Side-chain changes in a minibinder against a CopG family transcriptional regulator

The starting design is a 93-residue helical minibinder that rests mainly its first and fourth helices against a largely acidic surface of the target, a CopG family transcriptional regulator from Actinomycetes.

Target sequence: MAAPRSVRFDEDVLSRLDRYVREHPGSSSSSVANMFIDEALRSHEHPGVIFRPGPTGRRAALSGGPDVWEVIGALKDIRDENPEADPASLLAELAEVTGLTATIAGIAVRYYAAYPGEIDERIVLNRETADREERLWEAQQAILRKPHS

Starting binder sequence: SKFNAPKVQFLLRLLARIIKEAGFNIDKVDEKYNEVKDSLNEDEQEFMEEFIKALKEEFEATADPNETEEEEKERLRKTGAKLAFKFMRKINH

Predicted starting complex, target first:
Amino acid sequence: MAAPRSVRFDEDVLSRLDRYVREHPGSSSSSVANMFIDEALRSHEHPGVIFRPGPTGRRAALSGGPDVWEVIGALKDIRDENPEADPASLLAELAEVTGLTATIAGIAVRYYAAYPGEIDERIVLNRETADREERLWEAQQAILRKPHS
Amino acid sequence: SKFNAPKVQFLLRLLARIIKEAGFNIDKVDEKYNEVKDSLNEDEQEFMEEFIKALKEEFEATADPNETEEEEKERLRKTGAKLAFKFMRKINH
């Protein structure tokens, strides 16, 4: 566990932080400050990546574009369909599918390389739930479309 | 949206399967969809039909009279992939 560090916030900043904590049950000043500073540092280190709220919480996104996990999910789908694709071809198809330039799609890939656990967790959860839905549907079809003995 | 992200991803996978079973032939997509339509509720049918309508519109809008049959199939595959990404984004935003 890291040693504590004292930080003096400007009064206005502290007031806004306290308001945010009150509006988000289960959060603390420490957890929110850590999250915001981490996001700011990640955006600095990865120009073109921002953090925004969404239906399932805050997530990394390309500025003016999709969430990073959406882009990397598409990349994994393309790779699954073409396991032998060379890196340039993979990036080109990713750009085409997402409507991004190759440069902008590459920003998402670079962010994923730095934070694979964060991105993979969201992709895996989404895929696992979708897999369950698909298997249920397939089982339903097998029952409805096959004569019972 | 009426669906969460995993449900939308499942429906998009089903659409990809339908397109593939249609042999990437736009004229056979409705036939293949109709084979599974009754397994879906009304909201799911609306989603699938909205996607198929968008697919047909975009595919016609990008028609290329000089393409080969193989190139035409690839154009449909890519059109479907692009639309799938757009539909997934609508749920998350």
């Amino acid at each position: 566990m890291a040693a504590p560090r004292s930080v003096r916030f400007d009064e206005d900043v502290l007031s806004r932080l306290d308001r945010y904590v009150r509006e988000h049950p289960g959060s603390s000043s420490s957890s929110v400050a850590n999250m915001f500073i981490d996001e700011a540092l990640r955006s600095h280190e990865h120009p073109g990546v921002i953090f925004r709220p969404g239906p399932t919480g805050r997530r990394a996104a390309l500025s003016g574009g999709p969430d990073v996990w959406e882009v990397i999910g598409a990349l994994k789908d393309i790779r699954d369909e073409n396991p032998e694709a060379d890196p340039a071809s993979l990036l080109a198809e990713l750009a085409e599918v997402t409507g991004l330039t190759a440069t902008i799609a590459g920003i998402a890939v670079r962010y994923y390389a730095a934070y694979p656990g964060e991105i993979d967790e969201r992709i895996v959860l989404n895929r696992e739930t979708a897999d369950r839905e698909e298997r249920l549907w397939e089982a339903q079809q097998a029952i409805l479309r096959k004569p019972h003995s | 949206s009426k669906f969460n992200a995993p449900k939308v991803q499942f429906l998009l996978r089903l659409l990809a399967r339908i397109i593939k079973e249609a042999g990437f032939n736009i004229d056979k997509v409705d036939e293949k969809y109709n084979e599974v339509k009754d397994s879906l509720n009304e909201d799911e049918q609306e989603f699938m039909e909205e996607f198929i309508k968008a697919l047909k519109e975009e595919f016609e809008a990008t028609a290329d009279p000089n393409e080969t049959e193989e190139e035409e199939k690839e154009r449909l595959r890519k059109t479907g992939a692009k639309l799938a990404f757009k539909f997934m984004r609508k749920i998350n935003h």

The structures and binding effects described here are a computational model's predictions, not experimental observations.

Binder helix 1 lies along the target helix bearing A130, E133, E134 and W137, and helix 2 also reaches that tryptophan. Helix 4 covers another patch, running from target E93, E96 and V97 across to E70 and the loop around P66. Each round is compared with the parent sequence, meaning the best design up to that point.

The first round makes H93R, and predicted binding stays about the same. This C-terminal histidine hydrogen-bonds to target E70. Arginine turns that into a salt bridge but also brings its positive charge near target R52 and R59, so attraction and repulsion may cancel. The parent sequence keeps H93.

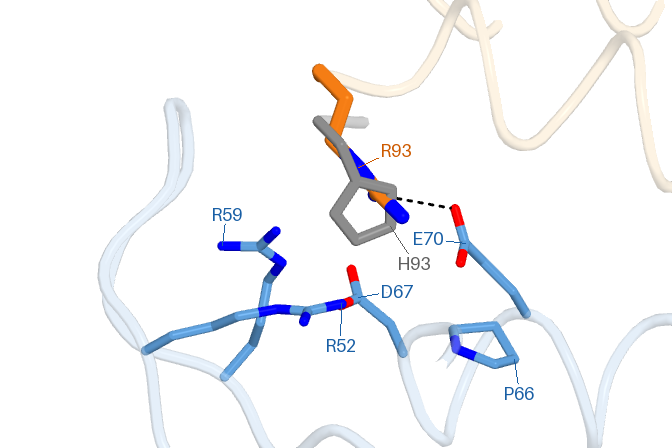
H93R beside target R52, R59, P66, D67 and E70, with the old side chain in gray, the new one in orange and target residues in blue. In every panel, a dashed line is a polar contact in that particular model; some don't hold up in repeat predictions, and the text doesn't count them.

Round 2 combines R13W with K78H, and the predicted effect is negative. On helix 1, R13 forms salt bridges with target D131 and E134, whereas tryptophan simply lies against E134, W137 and E138. On helix 4, histidine trades the K78 salt bridge to target E96 for a plain contact there and a hydrogen bond to E93. Binder L40 gains contact with target W137, but S39 loses its hydrogen bond to that ring and R17 its bridge to E134. Lost charge pairing is a plausible cost, though neither change can be blamed alone. Both are dropped.

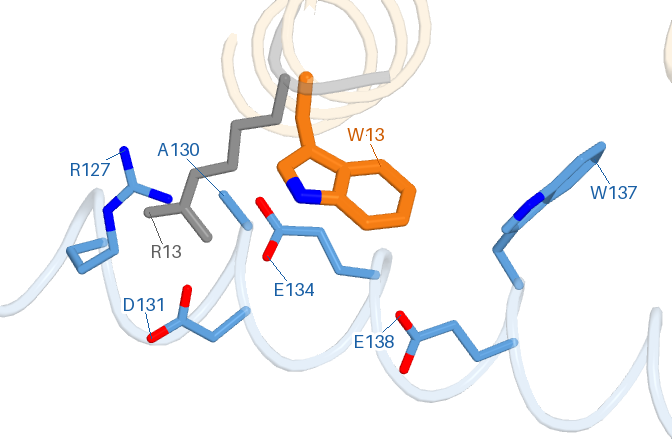
R13W with target R127, A130, D131, E134, W137 and E138.

P6G and Q9E, made together in round 3, are predicted to strengthen binding. Near the start of helix 1, the proline leans on target T129, while glycine instead makes a backbone hydrogen bond to N126. Glutamate keeps the glutamine's contact with target A130 and also hydrogen-bonds to N126, and binder K7 settles against target E133. Better engagement of the asparagine may explain the gain, although the two contributions cannot be separated. Both changes enter the parent sequence.

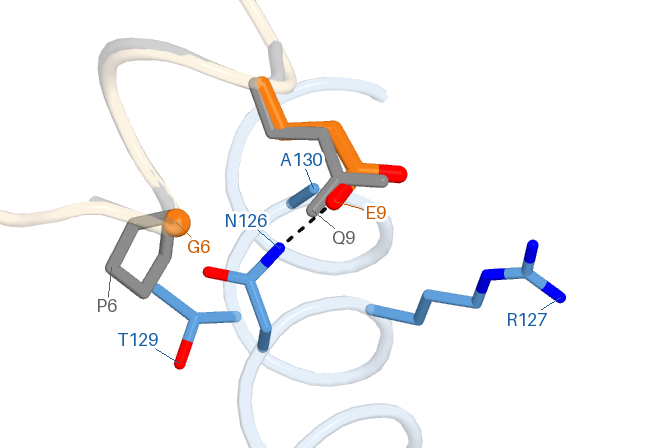
P6G and Q9E with target N126, R127, T129 and A130.

In round 4, F10Y is predicted to weaken binding. Either ring on helix 1 sits among target A130, E133, E134 and W137, so the contacts do not explain the difference. The added hydroxyl may be costly to bury without a good partner. F10 stays.

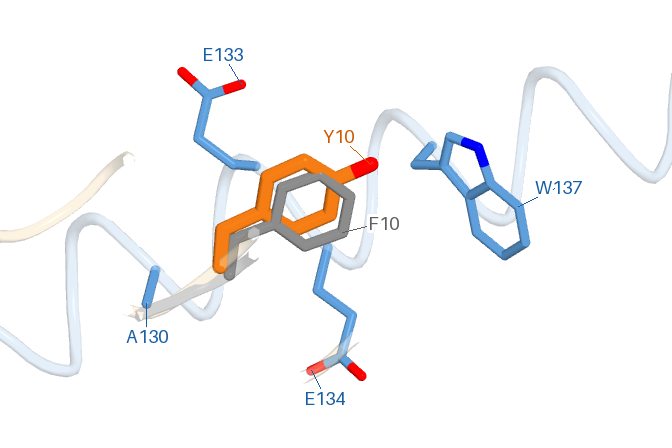
F10Y among target A130, E133, E134 and W137.

Round 5 tries L14D, with a negative predicted effect. Leucine, a turn farther along helix 1, touches target W137, while aspartate finds no lasting partner. Binder R13 and R17 also lose their salt bridges to target E134, and R13 leaves A130. A short, charged side chain is probably a poor companion for the indole, and it may distract the neighboring arginines. The change is discarded.

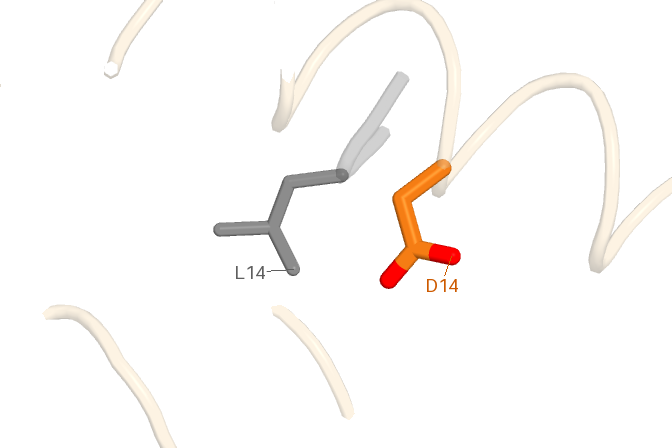
L14D, with the old binder overlaid on the new pose and no target residue near enough to draw.

K82Q in round 6 leaves predicted binding essentially unchanged. The helix 4 lysine lies against target E96 and V97 and forms a salt bridge with the glutamate. Glutamine stays against V97 and hydrogen-bonds to the E96 backbone, which may be a fair exchange. The parent sequence retains K82.

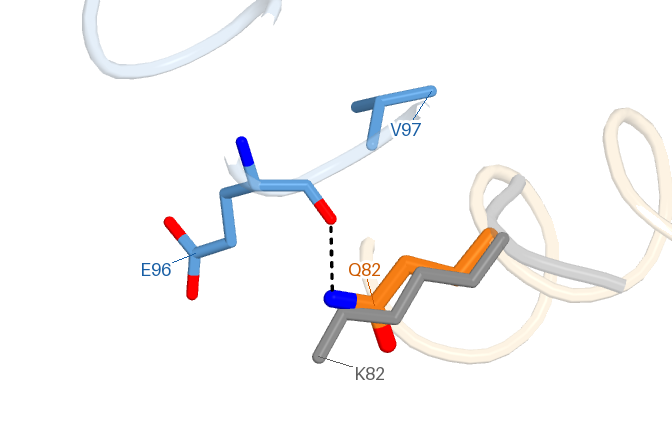
K82Q with target E96 and V97.

For N34D, in round 7, the predicted effect is neutral. Neither residue at this helix 2 position holds a contact with the target, so the added charge presumably has little to act on. It is not carried forward.

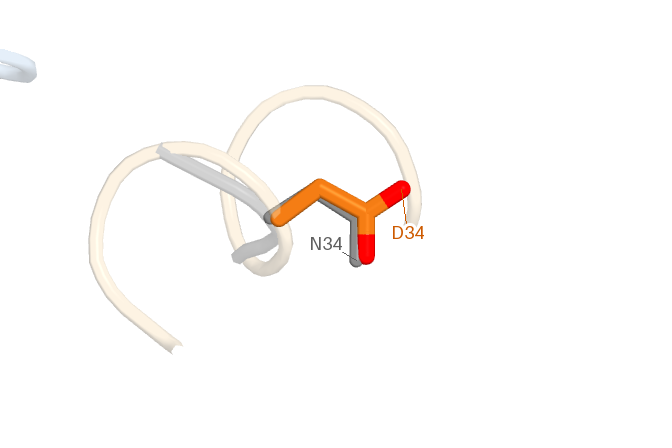
N34D, with no target residue close enough to show.

Round 8 introduces F10K, which is predicted to weaken binding. Lysine reaches the same target residues as phenylalanine, A130, E133, E134 and W137, but gains no salt bridge with either glutamate, and binder R17 loses its bridge to E134. Taken with the tyrosine result, this suggests a site that prefers a wholly nonpolar ring despite its acidic rim. F10 is kept.

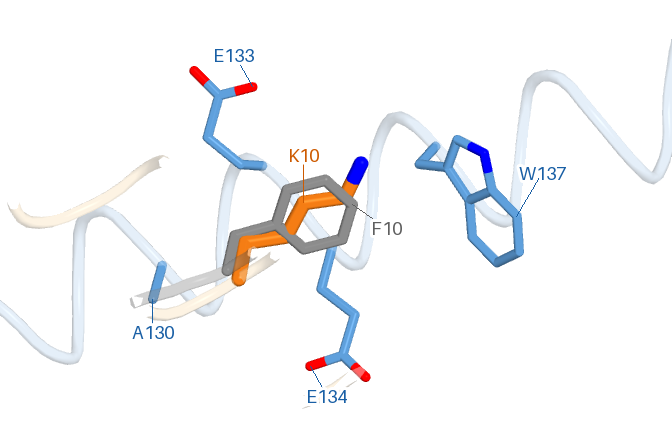
F10K among target A130, E133, E134 and W137.

The predicted effect of F85K in round 9 is negative. On helix 4, phenylalanine nestles among target P66, E70, V71, A74 and T98. Lysine instead lies by D77, I78 and V97 and pairs with E81. In the altered pose, binder A5 and M88 meet target W69 and binder K86 meets V97, but the salt bridges from R77 to target E93 and from K78 to E96 disappear, as does the R89 hydrogen bond to the G65 backbone. The ring seems to hold this helix in register, and it stays.

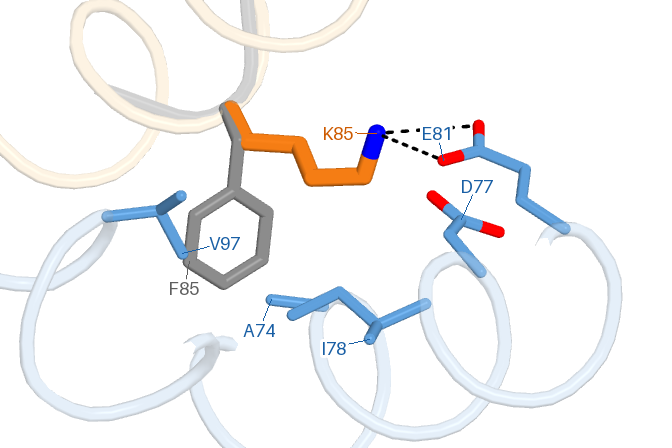
F85K, with the old binder overlaid on the new pose, beside target A74, D77, I78, E81 and V97.

Round 10 makes K82M, with no appreciable change in predicted binding. Methionine keeps the contact with target V97 and gives up E96 altogether. Since glutamine is also tolerated, the lysine's salt bridge appears to contribute little on balance. The parent sequence is unchanged.

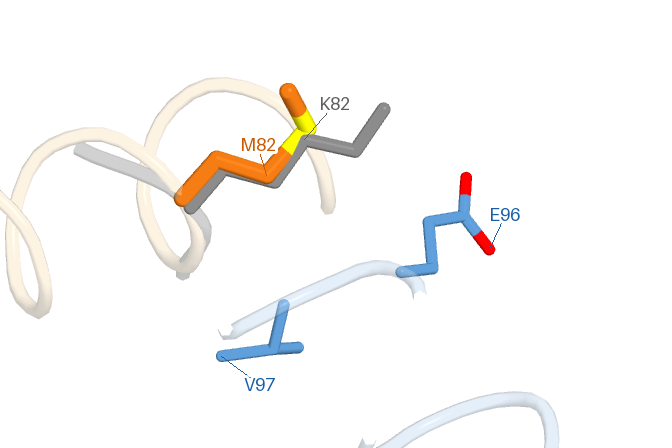
K82M with target E96 and V97.

I91L, in round 11, is predicted to leave binding where it is. Neither isomer engages the target steadily from this spot late in helix 4, which probably explains the indifference. I91 remains.

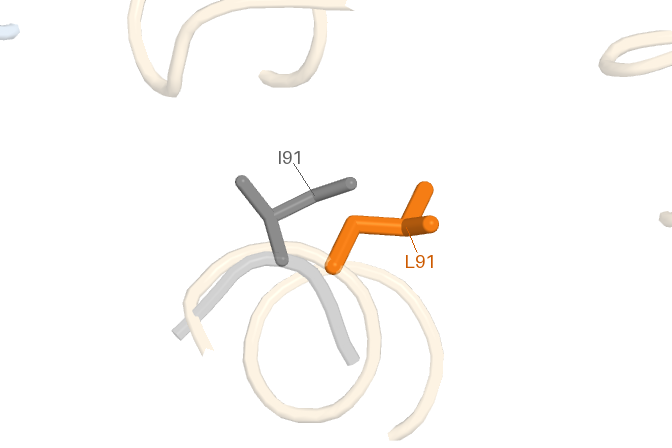
I91L, with no target residue within drawing distance.

Round 12 brings A5S, and the predicted effect is positive. Alanine, at the near end of helix 1, only grazes target W69, R122 and N126. Serine adds a hydroxyl with little extra bulk and hydrogen-bonds to R122 and N126. These bonds plausibly outweigh the accompanying loss of the one between binder R89 and the target G65 backbone. S5 joins the parent sequence.

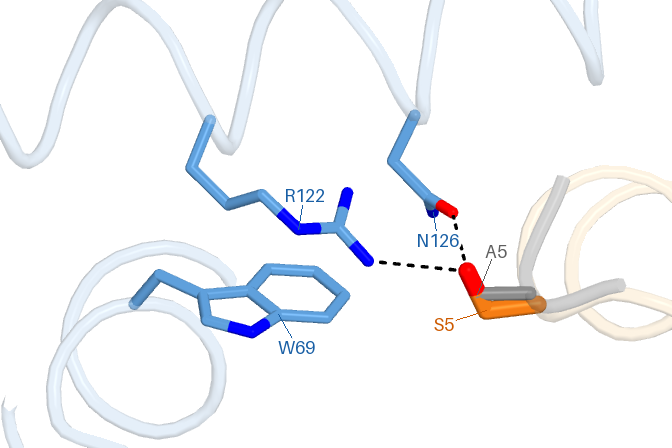
A5S with target W69, R122 and N126.

With Y33F in round 13, predicted binding is much the same. Neither ring on helix 2 makes a persistent target contact. Binder S39 picks up a backbone hydrogen bond to target Q140, without evident benefit, and Y33 is retained.

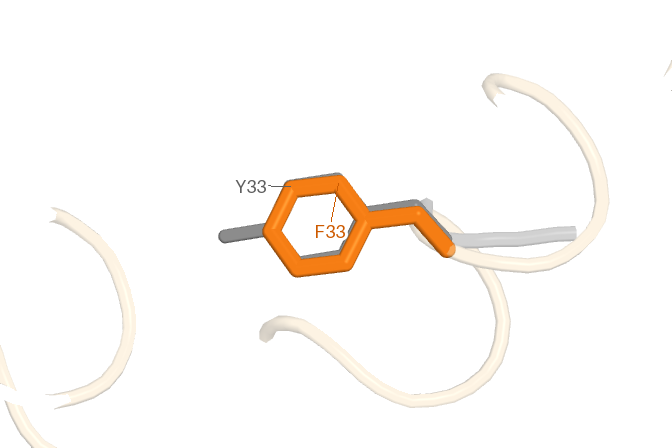
Y33F, with no target residue near enough to appear.

R89Y is predicted to strengthen binding in round 14. In the current parent sequence, this helix 4 arginine hydrogen-bonds to the target G64 backbone and lies over G65 and P66. Tyrosine gives up the hydrogen bond but still covers G65 and P66. Binder F85 now reaches target V97, and M88 reaches E70 as N92 eases its packing there. A flat ring suits a glycine and proline surface, and removing a positive charge near target R52 may also help. The change is adopted.

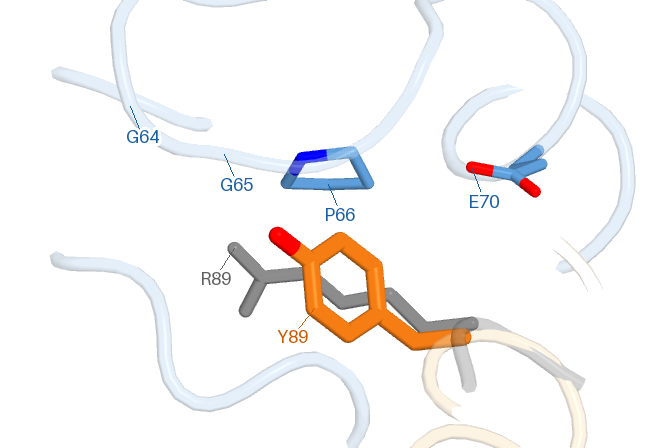
R89Y with target G64, G65, P66 and E70.

Round 15 tests F85L, and its predicted effect is negative. Of the phenylalanine's target neighbors, P66, E70, V71, A74, V97 and T98, leucine keeps only V97 and adds D77. Binder R77 and K78 lose their salt bridges to target E93, while K82 and K86 pair with E93 and E96 respectively. Binder Y89 gains target E70, and S5 loses its bond to R122. As both leucine and lysine leave the pocket, the ring's size and shape probably matter beyond its hydrophobicity. F85 stays.

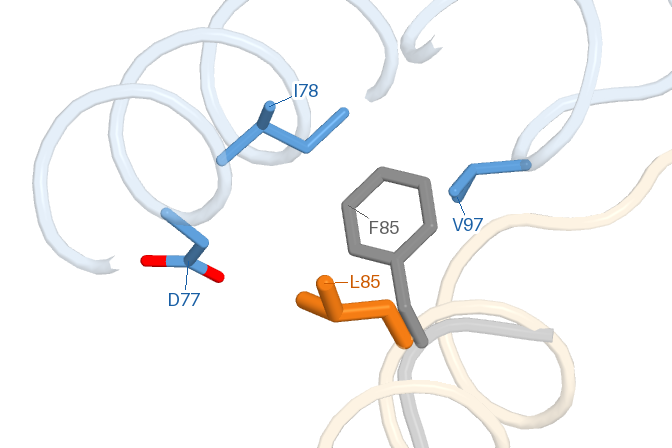
F85L, with the old binder overlaid on the new pose, beside target D77, I78 and V97.

K90R has a neutral predicted effect in round 16. The swap preserves the charge at a helix 4 position where neither side chain settles on the target, and it is not kept.

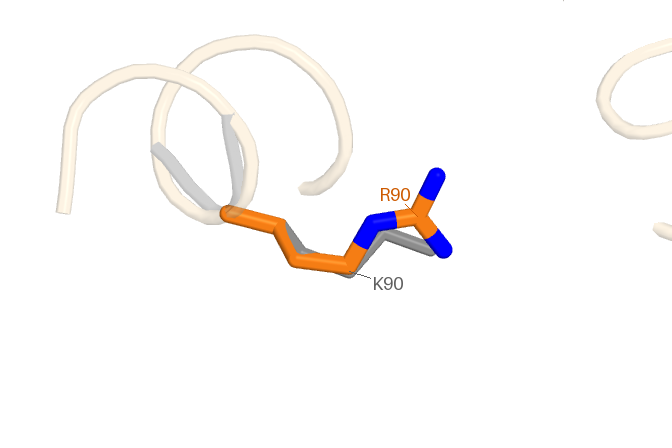
K90R, with no target residue close enough to draw.

In round 17, R13E leaves predicted binding about level. The arginine's contact with target A130 and its salt bridges to D131 and E134 give way to a glutamate near the like charge of E134, and binder R17 loses its bridge to E138. Meanwhile binder E9 pairs with target R127, S5 adds a backbone hydrogen bond to N126, and S39 touches Q141. These gains may compensate, and the result cautions against attributing round 2 simply to the missing arginine. R13 remains.

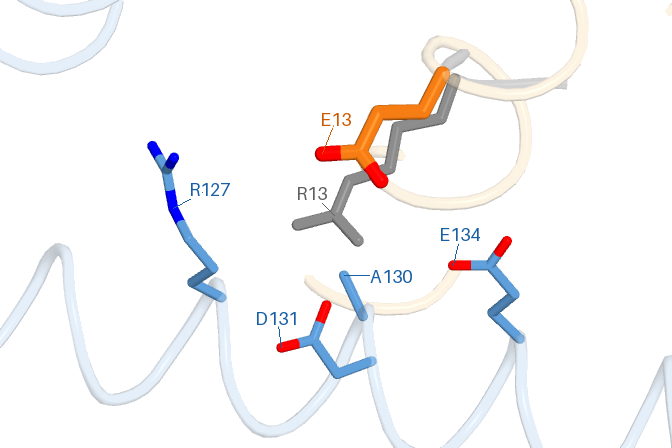
R13E with target R127, A130, D131 and E134.

The best design of the series is the one from round 14, carrying A5S, P6G, Q9E and R89Y. Its predicted binding is far better than that of the start, and its interface is modelled with confidence.

Final binder sequence: SKFNSGKVEFLLRLLARIIKEAGFNIDKVDEKYNEVKDSLNEDEQEFMEEFIKALKEEFEATADPNETEEEEKERLRKTGAKLAFKFMYKINH

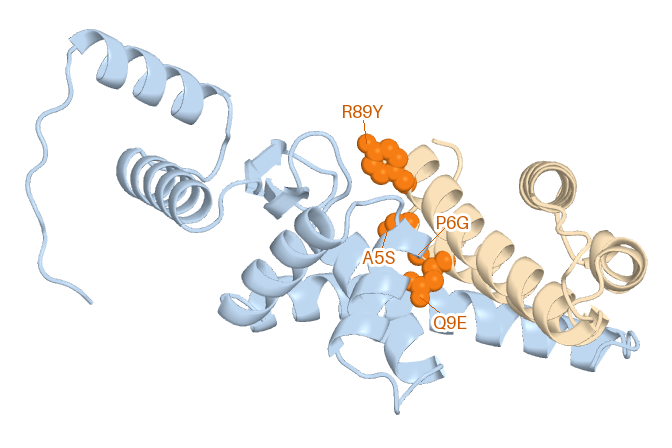
The final complex, with the target in pale blue, the binder in pale orange and the side chains that differ from the start as orange spheres.

The predictions favor a binder with nonpolar anchors on both main helices. On helix 1, that means phenylalanine at position 10 and leucine at 14, gathered with helix 2's V36 and S39 around target W137. On helix 4, it means phenylalanine at 85, in the pocket lined by target P66, V71, A74 and V97, and tyrosine at 89 over the G65 and P66 loop. Near target R122 and N126, they favor hydrogen bonding, from serine at 5 and from glycine at 6 with glutamate at 9, the latter two tested only as a pair.

Around these anchors, binder K7, R13, R17, R77 and K78 complement the target's acidic side chains, although not every salt bridge is needed: position 13 tolerates glutamate, and 82 accepts glutamine or methionine. Arginine at 93 and the modest swaps at 33, 34, 90 and 91 offer no predicted gain. The changes to avoid are tyrosine or lysine at 10, aspartate at 14, lysine or leucine at 85, and R13W combined with K78H. Even on so acidic a target, the predictions favor keeping the aromatic anchors over trading them for positive charge.